# Designing a minibinder for an F5/8 type C domain-containing protein

A phenylalanine on one of the target's strands marks this site, with leucines on the strands around it and charged residues in the bordering loops. The target is an F5/8 type C domain-containing protein from a marine sediment metagenome, and the 91-residue binder meets it mainly through helices 1 and 3. All structures and binding effects here are computed, and none is measured.

Target sequence: MPFDENLVLHDGTTITADISPTSLTRTNGSAVIDLGKTKVSGLYASLFTGEAMAEADDKMQVTIEESAAVASGWQEIARFPEVSAAQRERSLSFITSQRYIRAKIDITDDDGGGDFSLANVNILLGTSPENDVSQV

Starting binder: SREAAARFFFEMLRVGKLAREENGILELRSPDGKVMEMDADNLDPESLRKALAFFEEYVAIQGAKDADSQQYRVAKMIVNVLKFMLKEREQ

The predicted pose of the binder on its target:
Amino acid sequence: MPFDENLVLHDGTTITADISPTSLTRTNGSAVIDLGKTKVSGLYASLFTGEAMAEADDKMQVTIEESAAVASGWQEIARFPEVSAAQRERSLSFITSQRYIRAKIDITDDDGGGDFSLANVNILLGTSPENDVSQV
Amino acid sequence: SREAAARFFFEMLRVGKLAREENGILELRSPDGKVMEMDADNLDPESLRKALAFFEEYVAIQGAKDADSQQYRVAKMIVNVLKFMLKEREQ
Repeated sequence: MPFDENLVLHDGTTITADISPTSLTRTNGSAVIDLGKTKVSGLYASLFTGEAMAEADDKMQVTIEESAAVASGWQEIARFPEVSAAQRERSLSFITSQRYIRAKIDITDDDGGGDFSLANVNILLGTSPENDVSQV
Repeated sequence: SREAAARFFFEMLRVGKLAREENGILELRSPDGKVMEMDADNLDPESLRKALAFFEEYVAIQGAKDADSQQYRVAKMIVNVLKFMLKEREQ
């Protein structure tokens, strides 16, 4: 099986709380991705946010993590710039040495506002057929 | 940028295996066998509306068939991104 059937890190499901996937089964829009082997090269992640945050002080941090195991041992290998009301899209190239990849999503919801809720957050794992390591 | 949204749209088509491209024409195929073609280089609002309608129907059909498939997940993301692209052009 090529891992190209496991390229959705987050599928646009509305984010209302921190997400740290520990299963290959998708929960709340996110799942651990099994690359099928170690040392896969040419990987990048793309983040597209189609909605603006409702509060200026709401923030979201998306990090790409790797692990040798699905449930534990997760380590950050790359991070997107923090998402705020002005941020719409980013791409991020990275190198991994482990079999499993996830997008960890952490939110900040300051006092006085409503609960955090952000729809239309889309995160894809992609492969570059070339050796382009530059960032936008 | 609006070019970034278009780039993300094409990446979703590739990830979901939802399109074939030949001679600058994207061929989009629905789960029930319907086919739509669009110019890969021309994402005018009319073309985006047709693609949105196509993928909204795709989501309904594929969701009834297998809501856990990558095709369904990617099609839902495509609908969201197409709505964004149209909103940006109409405002």

Each mutant carries replacements in the binder and is compared with the baseline, the best design up to that point.

Mutant 1. What do Gln71→Asp, Arg73→Asn and Val74→Met do to the interaction with the target? Prediction: They tighten it, and this mutant becomes the baseline. On helix 3, Asn73 removes a positive charge beside target Arg26, while Met74 reaches target Val8 and Leu124 where valine only grazed Val8. Binder Lys76 and Asn80 also gain polar bonds to target Asp11, but position 71 has no lasting contact. Less repulsion and fuller hydrophobic packing may both contribute.

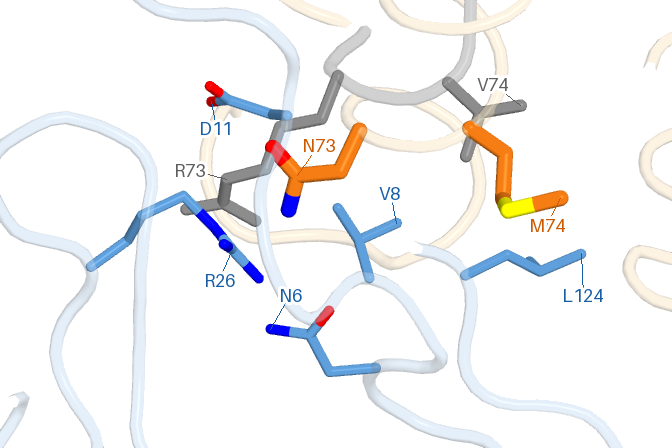
Arg73→Asn and Val74→Met near target Val8, Arg26 and Leu124, with old side chains gray, new ones orange and target residues blue. These views use one predicted model apiece and draw its polar contacts as dashes; the discussion ignores those that don't recur across predictions.

Mutant 2. Suppose Met77→Val were present. Would the design become a poorer binder? Prediction: Yes, a poorer one, so the baseline stays. This helix 3 position still meets target Val8, Asp11 and Asn122 but loses Leu124, which binder Met12 now contacts. The shorter side chain may fit less well among these particular neighbors.

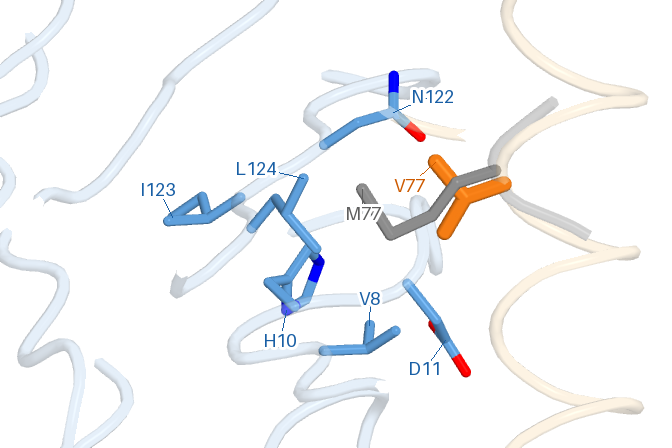
Met77→Val beside target Val8, Asp11, Asn122 and Leu124.

Mutant 3. What is the expected binding outcome of Gln70→Asn? Prediction: Probably improved binding, and Asn70 is kept. The shorter amide on helix 3 preserves the hydrogen bond to the backbone of target Leu7 and the contact with Asn6, while losing Glu5. These contacts do not explain the gain.

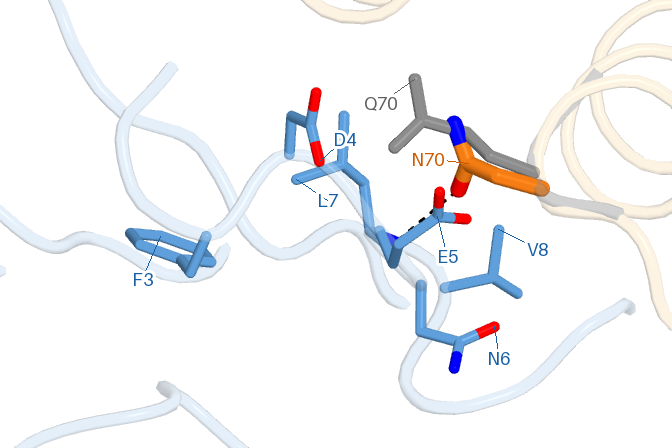
Gln70→Asn beside target Glu5, Asn6 and Leu7.

Mutant 4. How do Phe8→Asp and Val81→Ala affect the interaction? Prediction: They loosen it greatly, and both are dropped. In the baseline, Phe8 on helix 1 lies against target Ser46, Phe48, Asn122 and Leu124, and Val81 on helix 3 also touches Phe48. The mutant cannot be placed reliably on the target, plausibly because a charge and a small side chain cover this largely hydrophobic patch poorly.

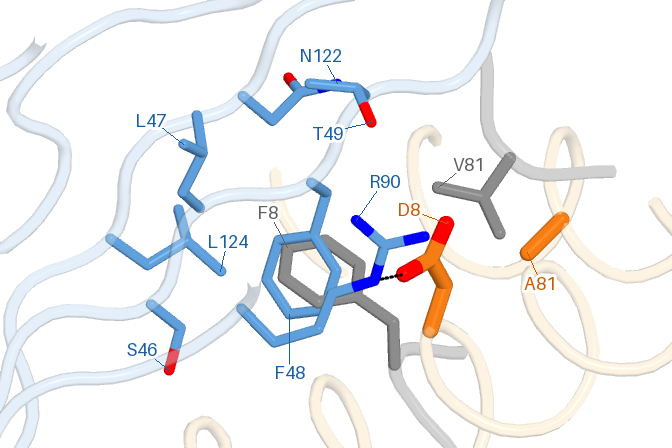
Phe8→Asp and Val81→Ala with target Ser46, Phe48, Asn122 and Leu124.

Mutant 5. Suppose Arg14→Lys, Asn70→Tyr and Val81→Ala were present. Would binding suffer? Prediction: Yes, severely, and none is kept. Arg14 on helix 1 hydrogen-bonds to target Tyr44 in the baseline, Asn70 to the backbone of target Leu7, and Val81 rests against target Phe48. All these contacts are at risk, but without a dependable model of the complex the loss cannot be traced to one.

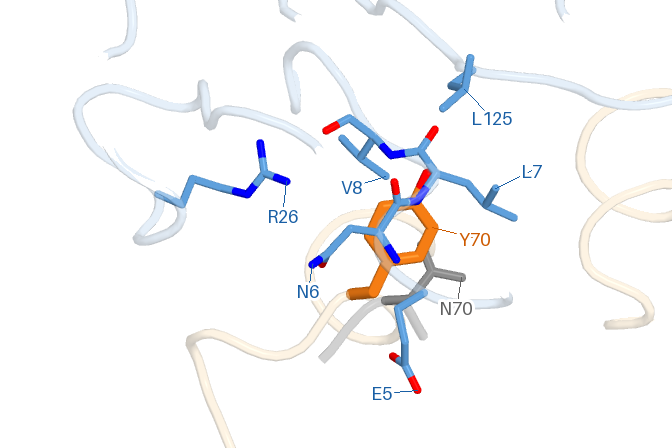
Asn70→Tyr, overlaid on the baseline's pose, near target Asn6, Leu7 and Val8.

Mutant 6. What outcome is expected from Ser1→Arg, Ala4→Ser, Met74→Arg and Asn80→Gln? Prediction: Probably much diminished binding, so the baseline stands. No convincing bound arrangement emerges. Arginine would bring charge to target Val8 and Leu124, and the longer glutamine could upset Asn80's hydrogen bonds with target Asp11, Asn120 and Asn122. These are likely suspects, although binder Ala4 also touches the target, at Glu89. Ser1 has no regular partner there.

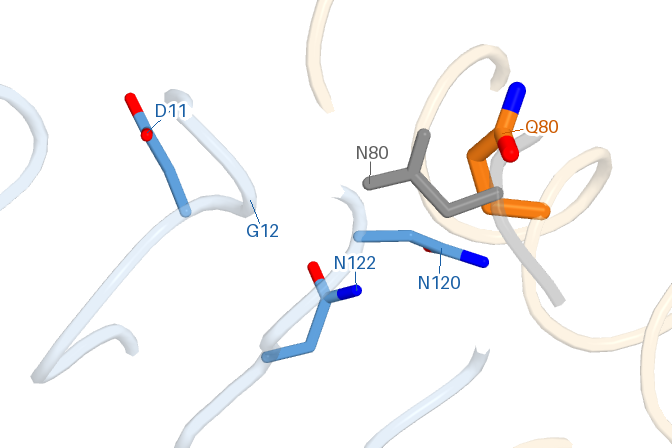
Asn80→Gln with target Asp11, Gly12, Asn120 and Asn122.

Mutant 7. What do Met12→Ala and Met77→Val do to the interaction? Prediction: They tighten it, and both join the baseline. Val77 here retains methionine's contacts with target Val8, Asp11, Asn122 and Leu124, while position 12 on helix 1 only brushes Leu124 before and after. Since valine alone is unfavorable in mutant 2, Ala12 appears to make the difference, perhaps by giving the helices room to settle.

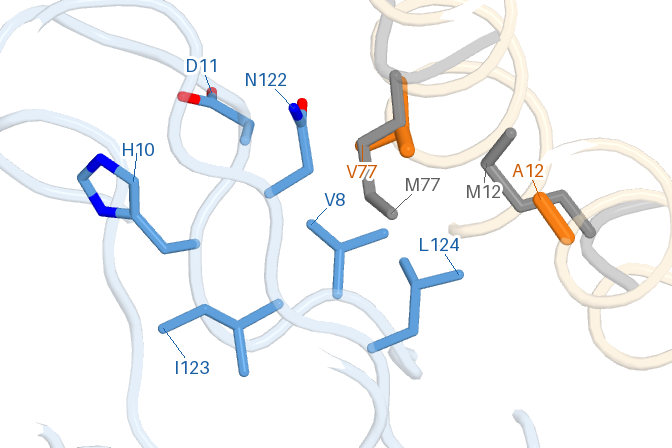
Met77→Val and Met12→Ala near target Val8, Asn122 and Leu124.

Mutant 8. With Lys17→Gly, Met36→Gln, Lys65→Ile and Asp71→Glu, would this be a poorer binder? Prediction: No, a better one, and all are carried forward. Loop residue Lys17 gives up a salt bridge to target Asp4, and none of the new residues steadily touches the target. Binder Asn80 gains packing against target Asn122, while binder Val15 leaves target Gly126. The contacts offer no clear reason for the improvement.

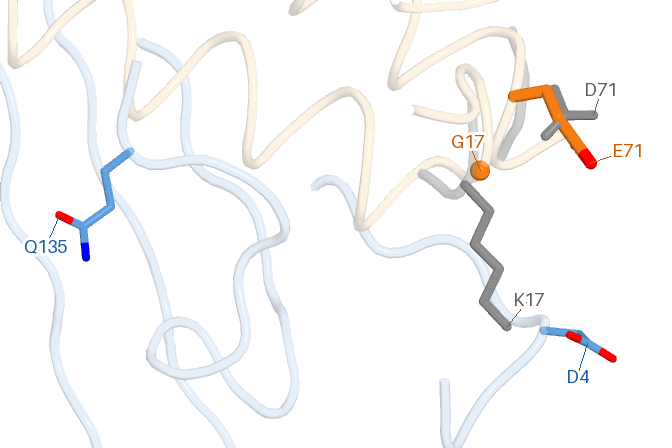
Lys17→Gly and Asp71→Glu with target Asp4 and Gln135.

Mutant 9. What is the expected outcome of Phe10→Lys, Ala12→Val, Asn73→Arg and Val77→Met? Prediction: Probably far weaker binding, and the mutant is set aside. Arg73 trades a hydrogen bond with target Arg26 for a like charge beside it. Target Asp11 loses its contact with binder position 77, its salt bridge to Lys76 and its backbone hydrogen bond to Asn80. Contacts at binder positions 10 and 12 are unchanged, so the disrupted polar network seems the likeliest cause.

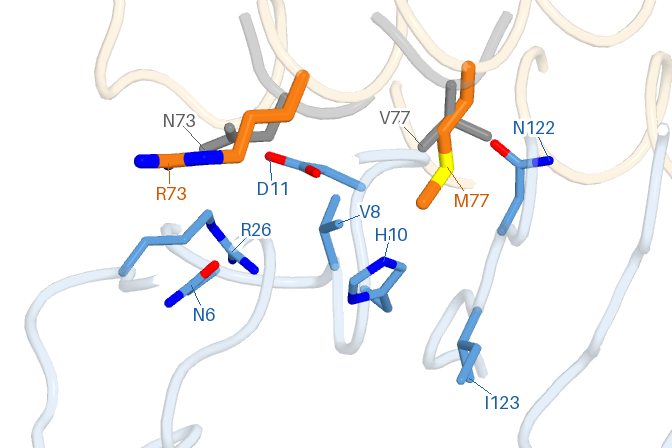
Val77→Met and Asn73→Arg near target Val8, Asp11, Arg26 and Asn122.

Mutant 10. What do Phe10→Lys, Glu22→Arg and Leu43→Phe do to the interaction? Prediction: Nothing notable; it holds, and the baseline is unchanged. These positions, in helix 1, strand 1 and a loop, lack persistent target contacts before and after, which may explain the tolerance. A new hydrogen bond from binder Arg14 to the backbone of target Thr127 brings no evident benefit.

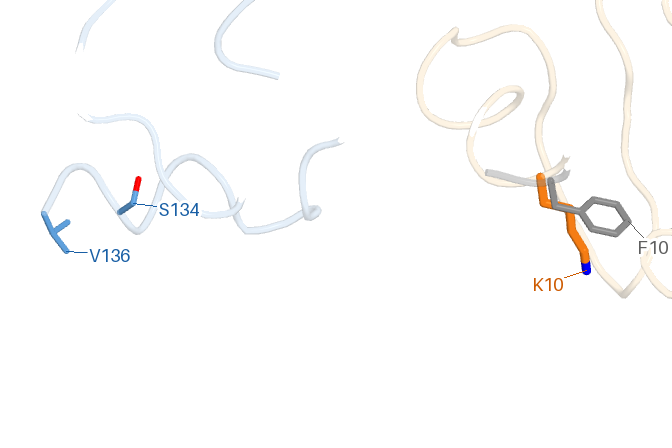
Phe10→Lys with target Ser134 and Val136.

Mutant 11. Suppose Phe8→Leu were present. Would the design bind less well? Prediction: Yes, far less well, so Phe8 stays. Leucine still reaches target Phe48 and Leu124 but misses Ser46, Leu47 and Asn122. Binder Val77 also parts from target Asp11, and binder Val81 from target Phe48. This single replacement suggests that hydrophobicity alone is insufficient, and that the broad, flat ring is what fills the space.

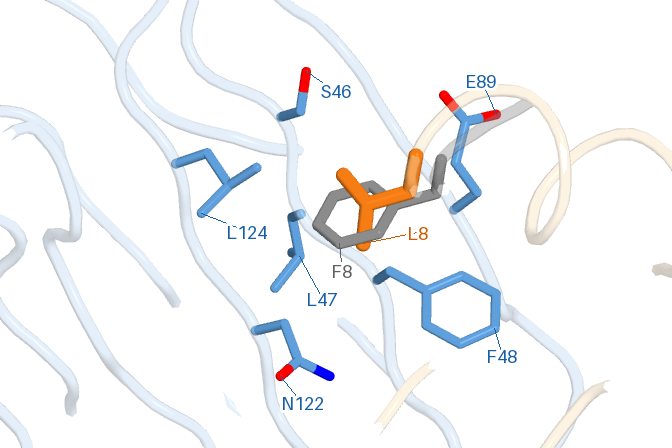
Phe8→Leu among target Ser46, Leu47, Phe48, Asn122 and Leu124.

Mutant 12. What should be expected of Phe8→Glu with Phe10→Trp? Prediction: Probably greatly diminished binding, and neither is adopted. The modelled complex is too uncertain to show new contacts. Binder Phe10 has no stable target contact and its replacement is tolerated in mutant 10, so suspicion falls on exchanging the Phe8 ring for a carboxylate beside target Phe48 and Leu124.

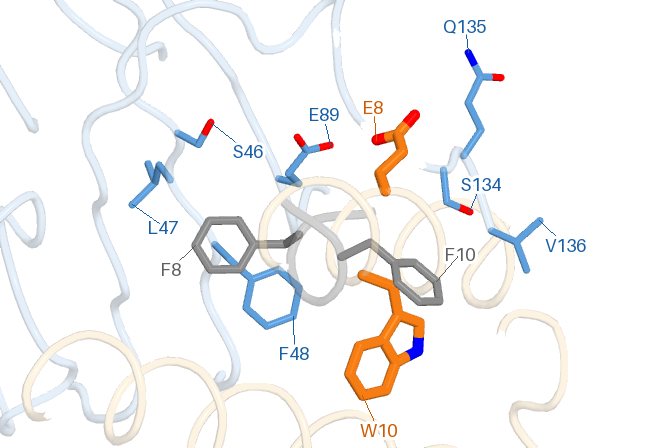
Phe8→Glu and Phe10→Trp, overlaid on the baseline's pose, with target Ser46, Phe48, Glu89 and Val136.

Mutant 13. How does Arg89→Ala affect the interaction? Prediction: It holds about as before, and the baseline keeps arginine. Neither side chain at this position late in helix 3 engages the target steadily, so there is probably little to lose. Binder Arg14 picks up a contact with target Pro129, to no apparent effect.

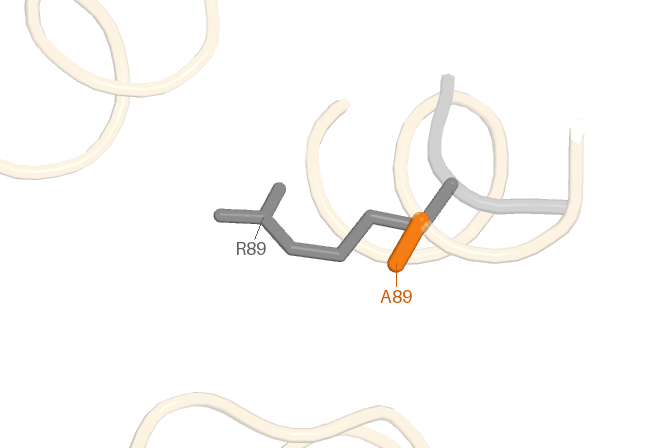
Arg89→Ala, with no target residue near enough to draw.

Mutant 14. Would Glu11→Met, Ala40→Leu and Phe84→Leu make this a poorer binder? Prediction: Yes, a much poorer one, and all are discarded. On helix 3, Leu84 keeps target Phe48 and Gly50 but exchanges Arg88 for Gln87. Binder Arg7 loses its salt bridge to target Glu89, and binder Asn80 loses contacts with target Asn120 and Asn122. Met11 on helix 1 gains packing against target Tyr44 and Leu124, while loop position 40 stays out of contact. Losing the ring at 84 may be responsible, but that replacement is not tested alone.

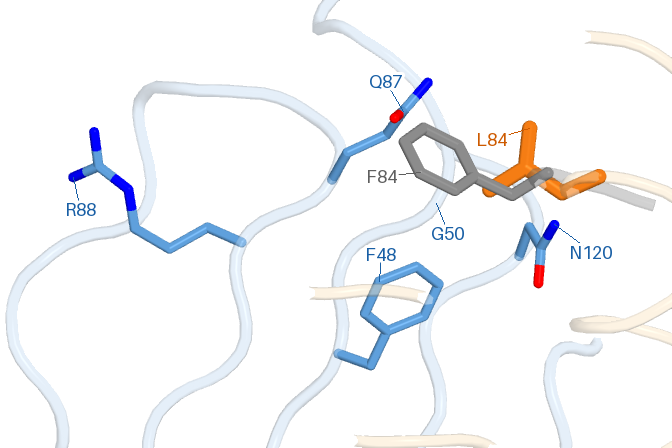
Phe84→Leu near target Phe48, Gly50, Gln87 and Arg88.

Mutant 15. What is the expected outcome of Ala6→Ser, Asp41→Tyr, Met74→Pro and Val77→Ile? Prediction: Probably much weaker binding, so the baseline remains. Pro74 keeps target Val8 but loses Leu124, and binder Asn70 and Asn73 lose their hydrogen bonds to target Leu7 and Arg26. Ile77 has the same partners as valine, and binder positions 6 and 41 have none. Proline, which lacks a backbone NH, may be distorting helix 3.

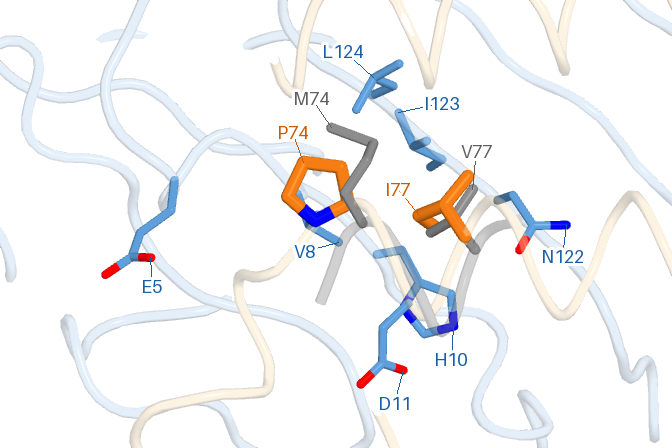
Val77→Ile and Met74→Pro near target Val8, Asp11, Asn122 and Leu124.

Mutant 16. What do Arg20→Glu, Glu37→Lys and Leu43→Phe do to the interaction? Prediction: Nothing notable, and they are not carried forward. The charge reversals in strands 1 and 3 and the larger loop residue all lie outside the interface, which probably explains why they matter so little.

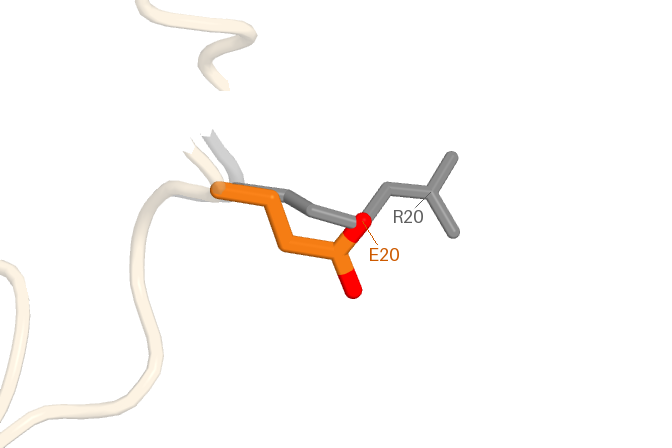
Arg20→Glu, with no target residue close enough to show.

The best design overall is mutant 8, which also inherits the replacements of mutants 1, 3 and 7. It is predicted to bind far better than the starting design.

Final binder: SREAAARFFFEALRVGGLAREENGILELRSPDGKVQEMDADNLDPESLRKALAFFEEYVAIQGAIDADSNEYNMAKVIVNVLKFMLKEREQ

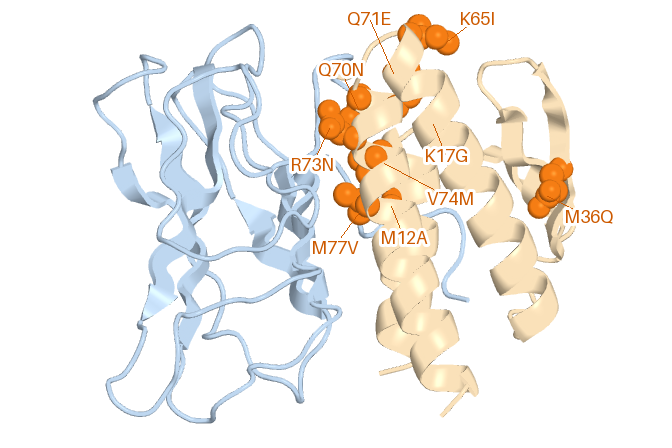
The final complex, with the target pale blue, the binder pale orange and side chains that differ from the start as orange spheres.

The predictions favor a binder that covers target Phe48 and Leu124 with well-fitted hydrophobic side chains. Phenylalanine at binder position 8 has the clearest support, since even leucine falls far short. Binder Met74, Val81 and Phe84 extend that cover, although the evidence for them comes from combined replacements. Valine at 77 is favored together with alanine at 12, and disfavored with methionine there.

Around this core, the predictions favor compact amides and complementary charge. Binder Asn70 bonds to the backbone of target Leu7, Asn73 to target Arg26, and Asn80 to target Asp11, Asn120 and Asn122, while binder Lys76 pairs with that same aspartate. They argue against charge at binder positions 8 and 74, arginine facing target Arg26, and proline within the contacting stretch of helix 3, though each appears only alongside other replacements.